Refining a helical minibinder against a DUF86 protein

A methionine, with its long, flexible, greasy side chain, sits next to the only cysteine of a DUF86 domain-containing protein from Dysgonomonadaceae. That protein is the target here, and the site around the methionine is mostly helical, with a few loop residues. The binder is an 84-residue minibinder. Every structure described below, and every statement about binding, comes from computer prediction and not from measurement.

The target sequence is: MYERILTIETLEQIETTVENLLKSTVHIEETDELTKSADGMLRLNGICMSFIIIGEEIKRIDRYTKKQFLPNYPSIPWNDIMGMRDRIAHGYFEIDIDVIFDTLKNDIPPLLAVIKQMKKDITISE

The starting binder sequence is: MLREAYRRLRERYPDADDIARFFLLQYELLLRFIEEQGPVDPEVIRLMADAARVYFEGIDDEILELALAFLRAAAEASEERRRQ

The predicted pose of the binder on its target:
């Protein structure tokens, strides 16, 4: 019961974070847009901050659910997303911007769809 | 104003948390950009504020308030630069 409430709240936080991230980056179509101007680099920094907190929130779900919830949604590379937090926090100046862009374009949109399904599944479940 | 808000945040910042150190680095880079380059897209500042709220809420409310005060000052400084 308490664990379920925390999981729902965490899913809502992830959903909000991912929606805001996608909305703020919808016009970014190439990595050059992040690297060719000082404006682009600042946006890259915001994207990296979002990736860190998404990874932390996913770790909270694993903790609250004793690692039994995320495996029901195998289409998402949960360990890669959680591992991105470590790569950014420890190696920011060495991080491959192509990896950041790939994550943003290929991993984040499917994550949003799965988060919405997870909220539906846990809310309907009794 | 902006530099003063940054100094207050940096003085209270815990050194042991690698995520918090990463956020402080991003705030320093934002400060330097506004001082040296000019206005910044308000969406960048909003994205940083959203991240701070998610990360620091319930962990360290003082750091959260200082980070939000810094980001508010950055938005004001950026707008001032845009008018010039």
């Amino acid at each position: 019961m308490y664990e379920r409430i925390l999981t729902i709240e965490t899913l809502e936080q992830i959903e909000t974070t991912v929606e805001n991230l996608l909305k703020s980056t919808v016009h970014i179509e190439e990595t050059d847009e992040l690297t060719k101007s000082a404006d682009g680099m600042l946006r890259l920094n915001g994207i990296c901050m979002s990736f860190i907190i998404i990874g932390e929130e996913i770790k909270r779900i694993d903790r609250y659910t004793k690692k039994q919830f995320l495996p029901n949604y195998p289409s998402i590379p949960w360990n890669d997303i959680m591992g991105m937090r470590d790569r950014i926090a420890h190696g920011y100046f060495e991080i491959d911007i192509d990896v950041i862009f790939d994550t943003l374009k290929n991993d984040i949109p499917p994550l949003l769809a799965v988060i919405k399904q997870m909220k539906k599944d846990i809310t309907i479940s009794e | 104003m902006l530099r003063e808000a940054y100094r207050r945040l940096r003085e209270r910042y815990p050194d042991a948390d690698d995520i918090a150190r990463f956020f402080l680095l991003q705030y320093e880079l934002l400060l330097r950009f506004i001082e040296e380059q000019g206005p910044v897209d308000p969406e960048v500042i909003r994205l940083m504020a959203d991240a701070a709220r998610v990360y620091f809420e319930g962990i360290d409310d003082e750091i959260l308030e200082l980070a939000l005060a810094f980001l508010r000052a950055a938005a004001e400084a950026s707008e001032e630069r845009r008018r010039q």

Each candidate is made by mutating the current lead and is then compared with it. The first lead is the starting design, which the prediction cannot place on the target with any confidence.

The first candidate carries Leu30Tyr, in the binder's second helix, where the leucine has no dependable contacts to describe. Computed binding goes down. The tyrosine version also lacks a reliable placement, so contacts cannot explain the difference, and the starting design remains the lead.

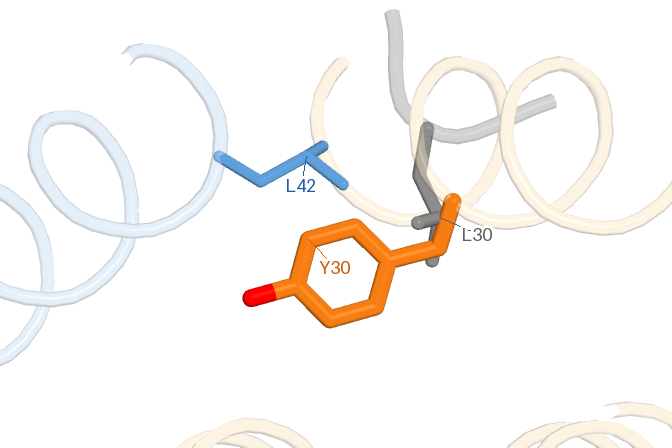
Binder mutation Leu30Tyr near target Leu42, with the old side chain in gray, the new one in orange and target residues in blue. Each close-up shows one of several predicted models, with close polar atoms joined by dashes; the description keeps to bonds found in a majority of the models.

Asp50Asn/Ile59Gln removes a negative charge from the binder's third helix and makes a loop residue polar. Neither original residue has a known partner on the target. The modelled interface improves, and this candidate becomes the current lead. The binder now takes up a defined position, in which its Asn50 hydrogen-bonds to target Thr17 while Gln59 makes no consistent contact. A neutral amide may be easier to accommodate beside the target than a carboxylate, which is costly to strip of water. The mutations arrive together, however, so neither can be given the credit.

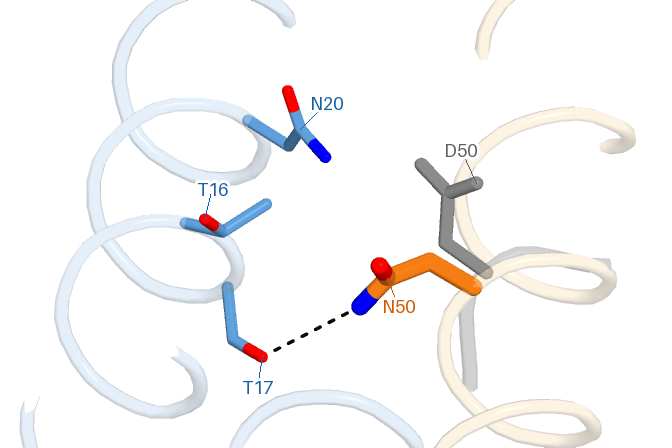
Binder mutation Asp50Asn, with target Thr16, Thr17 and Asn20.

Next comes Val40Met/Leu47Asn. Binder Val40, in a loop, rests against target Leu42, and binder Leu47, in the third helix, lies against target Asn20, Ser24 and Gly46. This candidate is predicted to bind much more weakly, and its position on the target becomes uncertain. Asparagine offers less nonpolar surface than leucine, and methionine is longer and floppier than valine, so either could disturb a close fit.

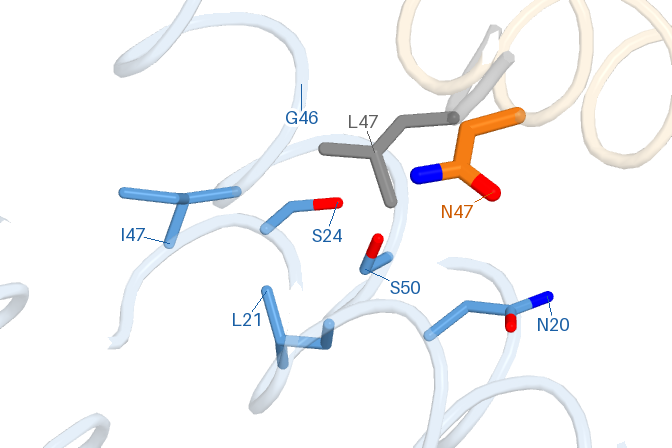
Binder mutation Leu47Asn, with target Asn20, Leu21, Ser24, Gly46, Ile47 and Ser50.

Ile19Leu/Leu47Trp enlarges that same leucine and also alters binder Ile19, a second-helix residue touching target Ile52, Glu56 and Arg85. The modelled interface deteriorates sharply, leaving no trustworthy arrangement of the two proteins. Tryptophan may be too large for the space beside target Gly46. The subtler change at binder position 19, which moves a branch in the side chain, could also contribute.

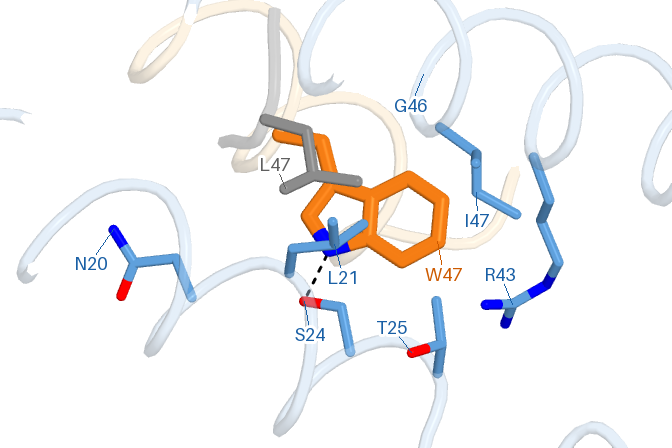
Binder mutation Leu47Trp, with target residues including Asn20, Leu21, Ser24, Arg43 and Gly46.

Ala51Trp is a single mutation in the binder's third helix, where the alanine's methyl group meets target Met49. Computed binding drops steeply, and the binder no longer settles into a clear position. An alanine that already touches the target suggests that the two helices approach closely, probably leaving no room for an indole ring.

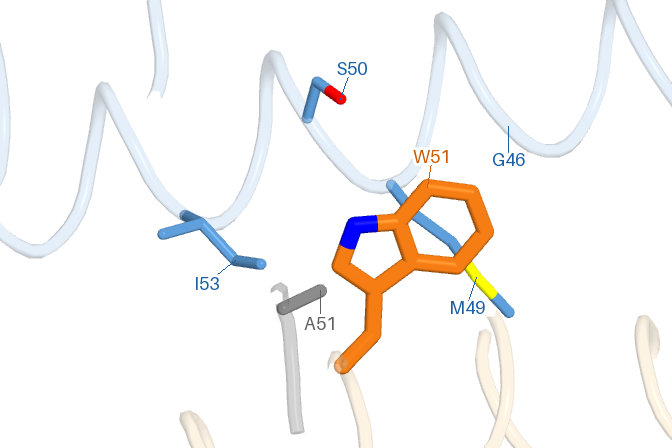
Binder mutation Ala51Trp, with target Gly46, Met49, Ser50 and Ile53.

Asp18Gln/Gln26Leu changes two polar residues of the second helix. Binder Asp18 forms a salt bridge with target Arg85, and both hydrogen-bonds to and leans against target His90. Binder Gln26 hydrogen-bonds to target Asn45 and lies along Asn45 and Met49. Much weaker binding is predicted, with no dependable model of the complex. Glutamine has no charge to pair with arginine, and a leucine side chain cannot form hydrogen bonds. Both losses are plausible causes, and this candidate does not separate them.

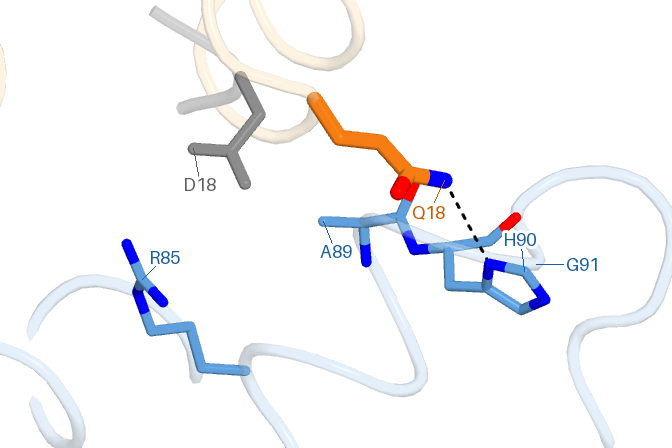
Binder mutation Asp18Gln, with target Arg85, Ala89, His90 and Gly91.

Phe22Ala trims a second-helix ring that nestles among target Cys48, Met49, Ile52, Ile88 and Tyr92. The modelled interface deteriorates badly, and the prediction can no longer say where the binder sits. Since nothing else changes, the effect belongs to this position. The ring appears to act as an anchor, covering a hydrophobic patch that a methyl group cannot fill.

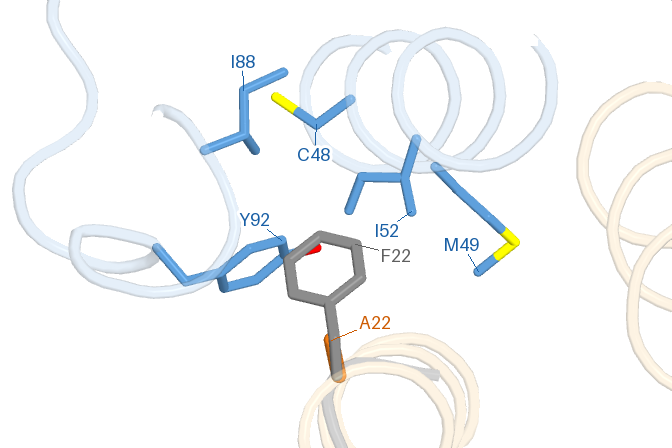
Binder mutation Phe22Ala, with target Cys48, Met49, Ile52, Ile88 and Tyr92.

In Gln26Phe/Phe33Glu, the second helix gains a ring at one position and gives one up at another. Binder Gln26 is the partner of target Asn45 and Met49, while binder Phe33 covers target Ala38, Asp39 and Leu42. Computed binding goes far down, and no convincing placement remains. A glutamate would bring negative charge close to target Asp39 and remove nonpolar cover from Leu42, while the new phenylalanine cannot keep the hydrogen bond to Asn45. Either change might be enough.

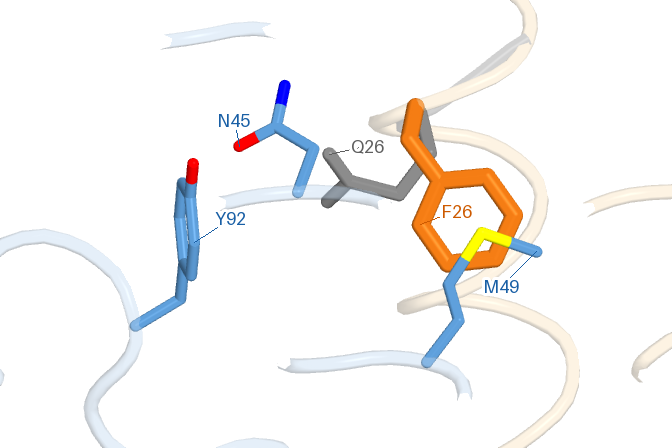
Binder mutation Gln26Phe, with the variant laid onto the earlier design's pose beside target Asn45, Met49 and Tyr92.

Leu47Tyr/Ala51Ile adds bulk on neighboring turns of the third helix, where binder Leu47 meets target Asn20, Ser24 and Gly46, and binder Ala51 meets Met49. The pair is predicted to bind far more weakly, and its location on the target is unresolved. Crowding is a reasonable guess, in keeping with Ala51Trp. Leu47 has now been replaced with asparagine, tryptophan and tyrosine, always with a large loss but always alongside another mutation, so the case for a medium-sized aliphatic residue is only suggestive.

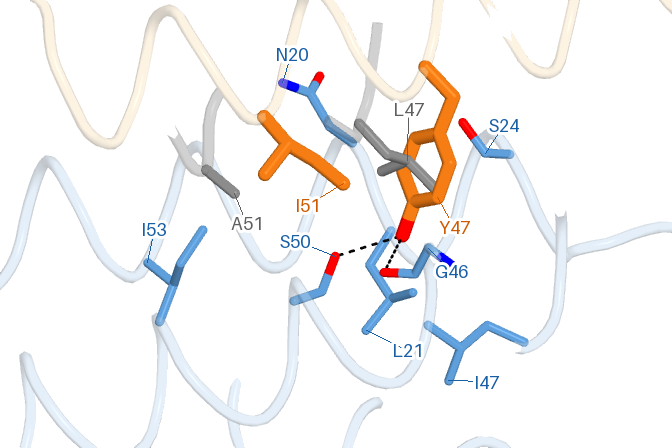
Binder mutations Leu47Tyr/Ala51Ile, with target residues including Asn20, Ser24, Gly46, Ser50 and Ile53.

Ile19Pro returns to the binder isoleucine that touches target Ile52, Glu56 and Arg85. A large fall in computed binding follows, along with the loss of any well-defined complex. Proline has less reach than isoleucine and restricts the backbone near the start of the helix, which could also displace the neighboring Asp18. Together with the earlier candidate containing Ile19Leu, this hints that exact shape matters here.

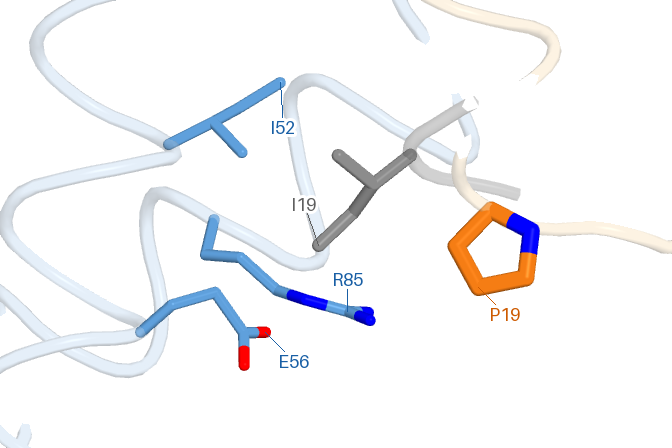
Binder mutation Ile19Pro, with the variant laid onto the earlier design's pose beside target Ile52, Glu56 and Arg85.

Leu25Lys puts a charge into the second helix, in place of a leucine that contacts target loop residues Tyr92 and Phe93. Computed binding stays about the same, and the current lead is kept. The lysine has no lasting contact with the target, so the leucine's contacts seem to contribute little. This position probably lies at the rim of the interface, where a charged side chain can turn toward water.

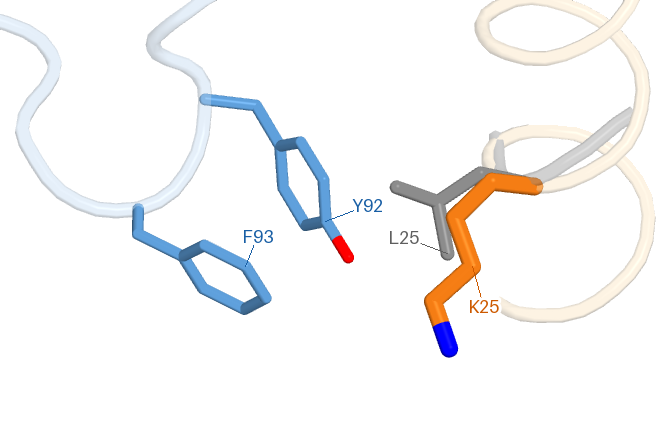
Binder mutation Leu25Lys, with target Tyr92 and Phe93.

Gln26Phe now appears alone, replacing the binder amide that hydrogen-bonds to target Asn45 and brushes Met49. The modelled interface deteriorates severely, and the binder's position is again in doubt. This mutation is therefore sufficient for a large loss, and the earlier pairing tells us little about Phe33Glu. The likely problem is that a rigid, nonpolar ring both crowds the space and leaves target Asn45 without its partner.

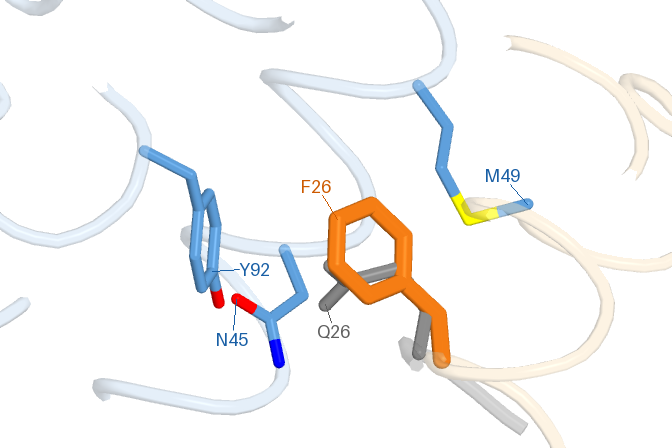
Binder mutation Gln26Phe, with target Asn45, Met49 and Tyr92.

Gln26His/Tyr27Phe offers target Asn45 a polar ring in place of the glutamine, and removes the hydroxyl from binder Tyr27, which touches target Met49. This candidate is predicted to bind more weakly, though the loss is smaller than with Gln26Phe. It yields no reliable structure to inspect. Histidine can form hydrogen bonds but may lack glutamine's reach and flexibility, and the contribution of Tyr27Phe is unknown.

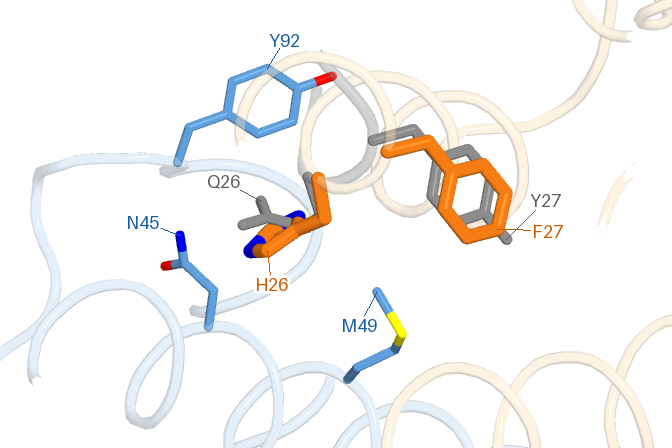
Binder mutations Gln26His/Tyr27Phe, with target Asn45, Met49 and Tyr92.

Asp18Glu/Asn50Leu lengthens the binder acid that engages target Arg85 and His90, and replaces the binder amide that hydrogen-bonds to target Thr17. Computed binding goes down sharply, and the complex loses its definition. Keeping a charge does not guarantee keeping a salt bridge, because an extra methylene can move the carboxylate out of register. Leucine may equally be unwelcome beside the threonine, so the cause stays open.

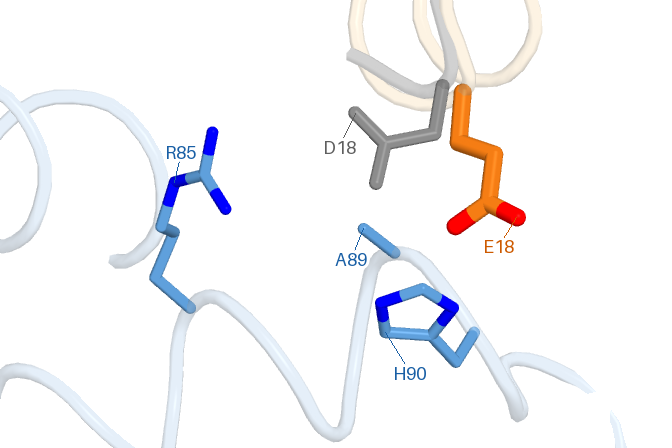
Binder mutation Asp18Glu, with target Arg85, Ala89 and His90.

Met48Tyr changes a third-helix methionine of the binder whose only partner is target Met49. The modelled interface improves greatly, making this candidate the current lead. Binder Tyr48 lies against target Leu42, Gly46 and Met49 and hydrogen-bonds to the backbone of Leu42. Glycine has no side chain, so it probably leaves a shallow hollow in the target helix that a flat ring covers well.

The surrounding contacts adjust too. The backbone of binder Asp41 gains a hydrogen bond to target Asp39, binder Leu47 reaches target Leu21, and binder Asn50 touches target Asn20. Binder Asp18 no longer presses against target His90 in this model.

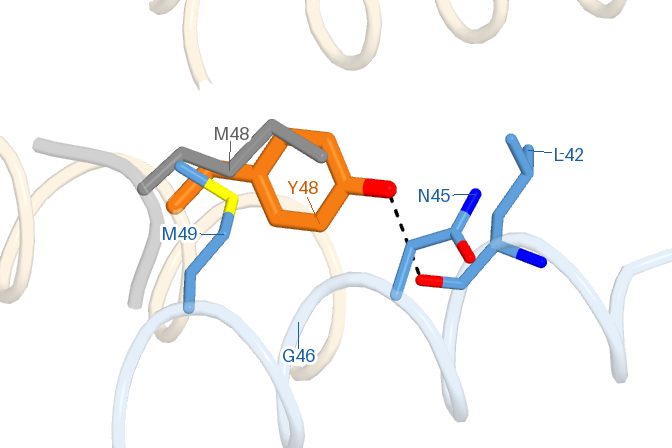
Binder mutation Met48Tyr, with target Leu42, Asn45, Gly46 and Met49.

Val54Ala shortens a residue further along the third helix, where the valine touches target Ile53. The candidate is predicted to bind more tightly and takes over as the current lead. The alanine still touches Ile53, so the contacts alone do not account for the gain. Alanine favors helices more than valine does, and its smaller size may let the two surfaces sit more comfortably together.

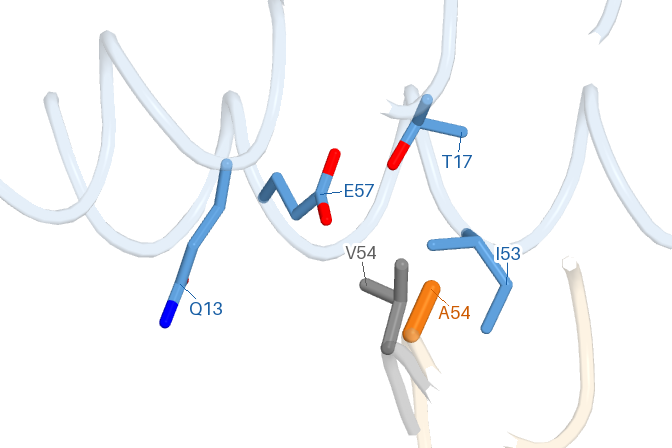
Binder mutation Val54Ala, with target Gln13, Thr17, Ile53 and Glu57.

Tyr48Phe removes the hydroxyl from the binder tyrosine, which in the current lead hydrogen-bonds to the backbone of target Leu42 and contacts Leu42, Asn45, Gly46 and Met49. Computed binding is essentially unchanged, and the lead keeps its tyrosine. The phenylalanine retains only the contacts with Gly46 and Met49. This suggests that the advantage over methionine comes mainly from the aromatic ring, with little net contribution from the hydrogen bond.

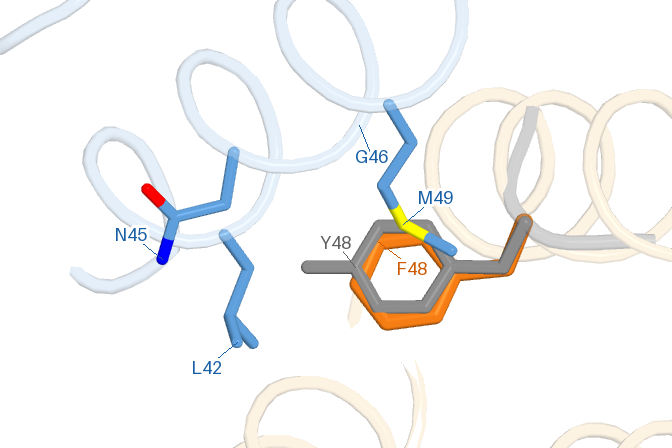
Binder mutation Tyr48Phe, with target Leu42, Asn45, Gly46 and Met49.

The best design overall carries Met48Tyr/Asp50Asn/Val54Ala/Ile59Gln. It has a confidently modelled interface and is predicted to bind much more tightly than the starting design.

Its sequence is: MLREAYRRLRERYPDADDIARFFLLQYELLLRFIEEQGPVDPEVIRLYANAARAYFEGQDDEILELALAFLRAAAEASEERRRQ

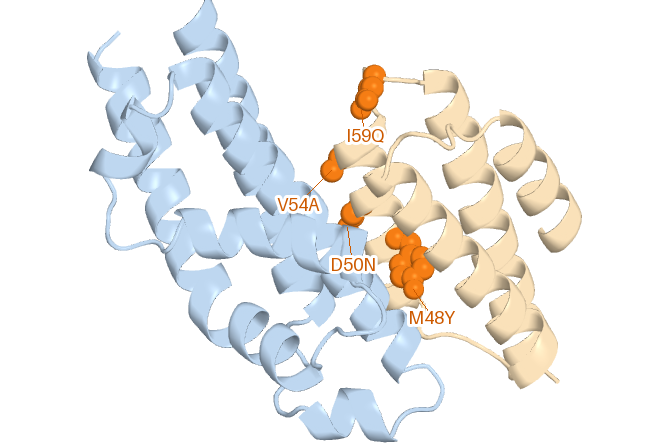
The whole final complex, with the target in pale blue, the binder in pale orange and the side chains that differ from the start as orange spheres.

The predictions favor a binder that surrounds target Met49 with two helices. In the final model, binder Phe22, Phe23, Gln26, Tyr27, Tyr48 and Ala51 all touch that methionine. The clearest preferences are for a large hydrophobic ring at binder position 22, facing target Ile52, Ile88 and Tyr92, and for an aromatic ring at position 48, over target Gly46, where tyrosine and phenylalanine serve about equally. Small residues are favored at binder positions 51 and 54, and glutamine at position 26, opposite target Asn45.

With less certainty, the predictions favor keeping binder Asp18 against target Arg85 and His90, Ile19 against target Ile52, and Leu47 between target Leu21, Ser24 and Gly46. Binder Asn50 is also worth retaining, although its final contact is with target Asn20 rather than Thr17. Binder position 25 tolerates lysine. The changes to avoid, according to these models, are shrinking Phe22, adding bulk at position 51, putting proline at position 19, and replacing Gln26 with a nonpolar ring.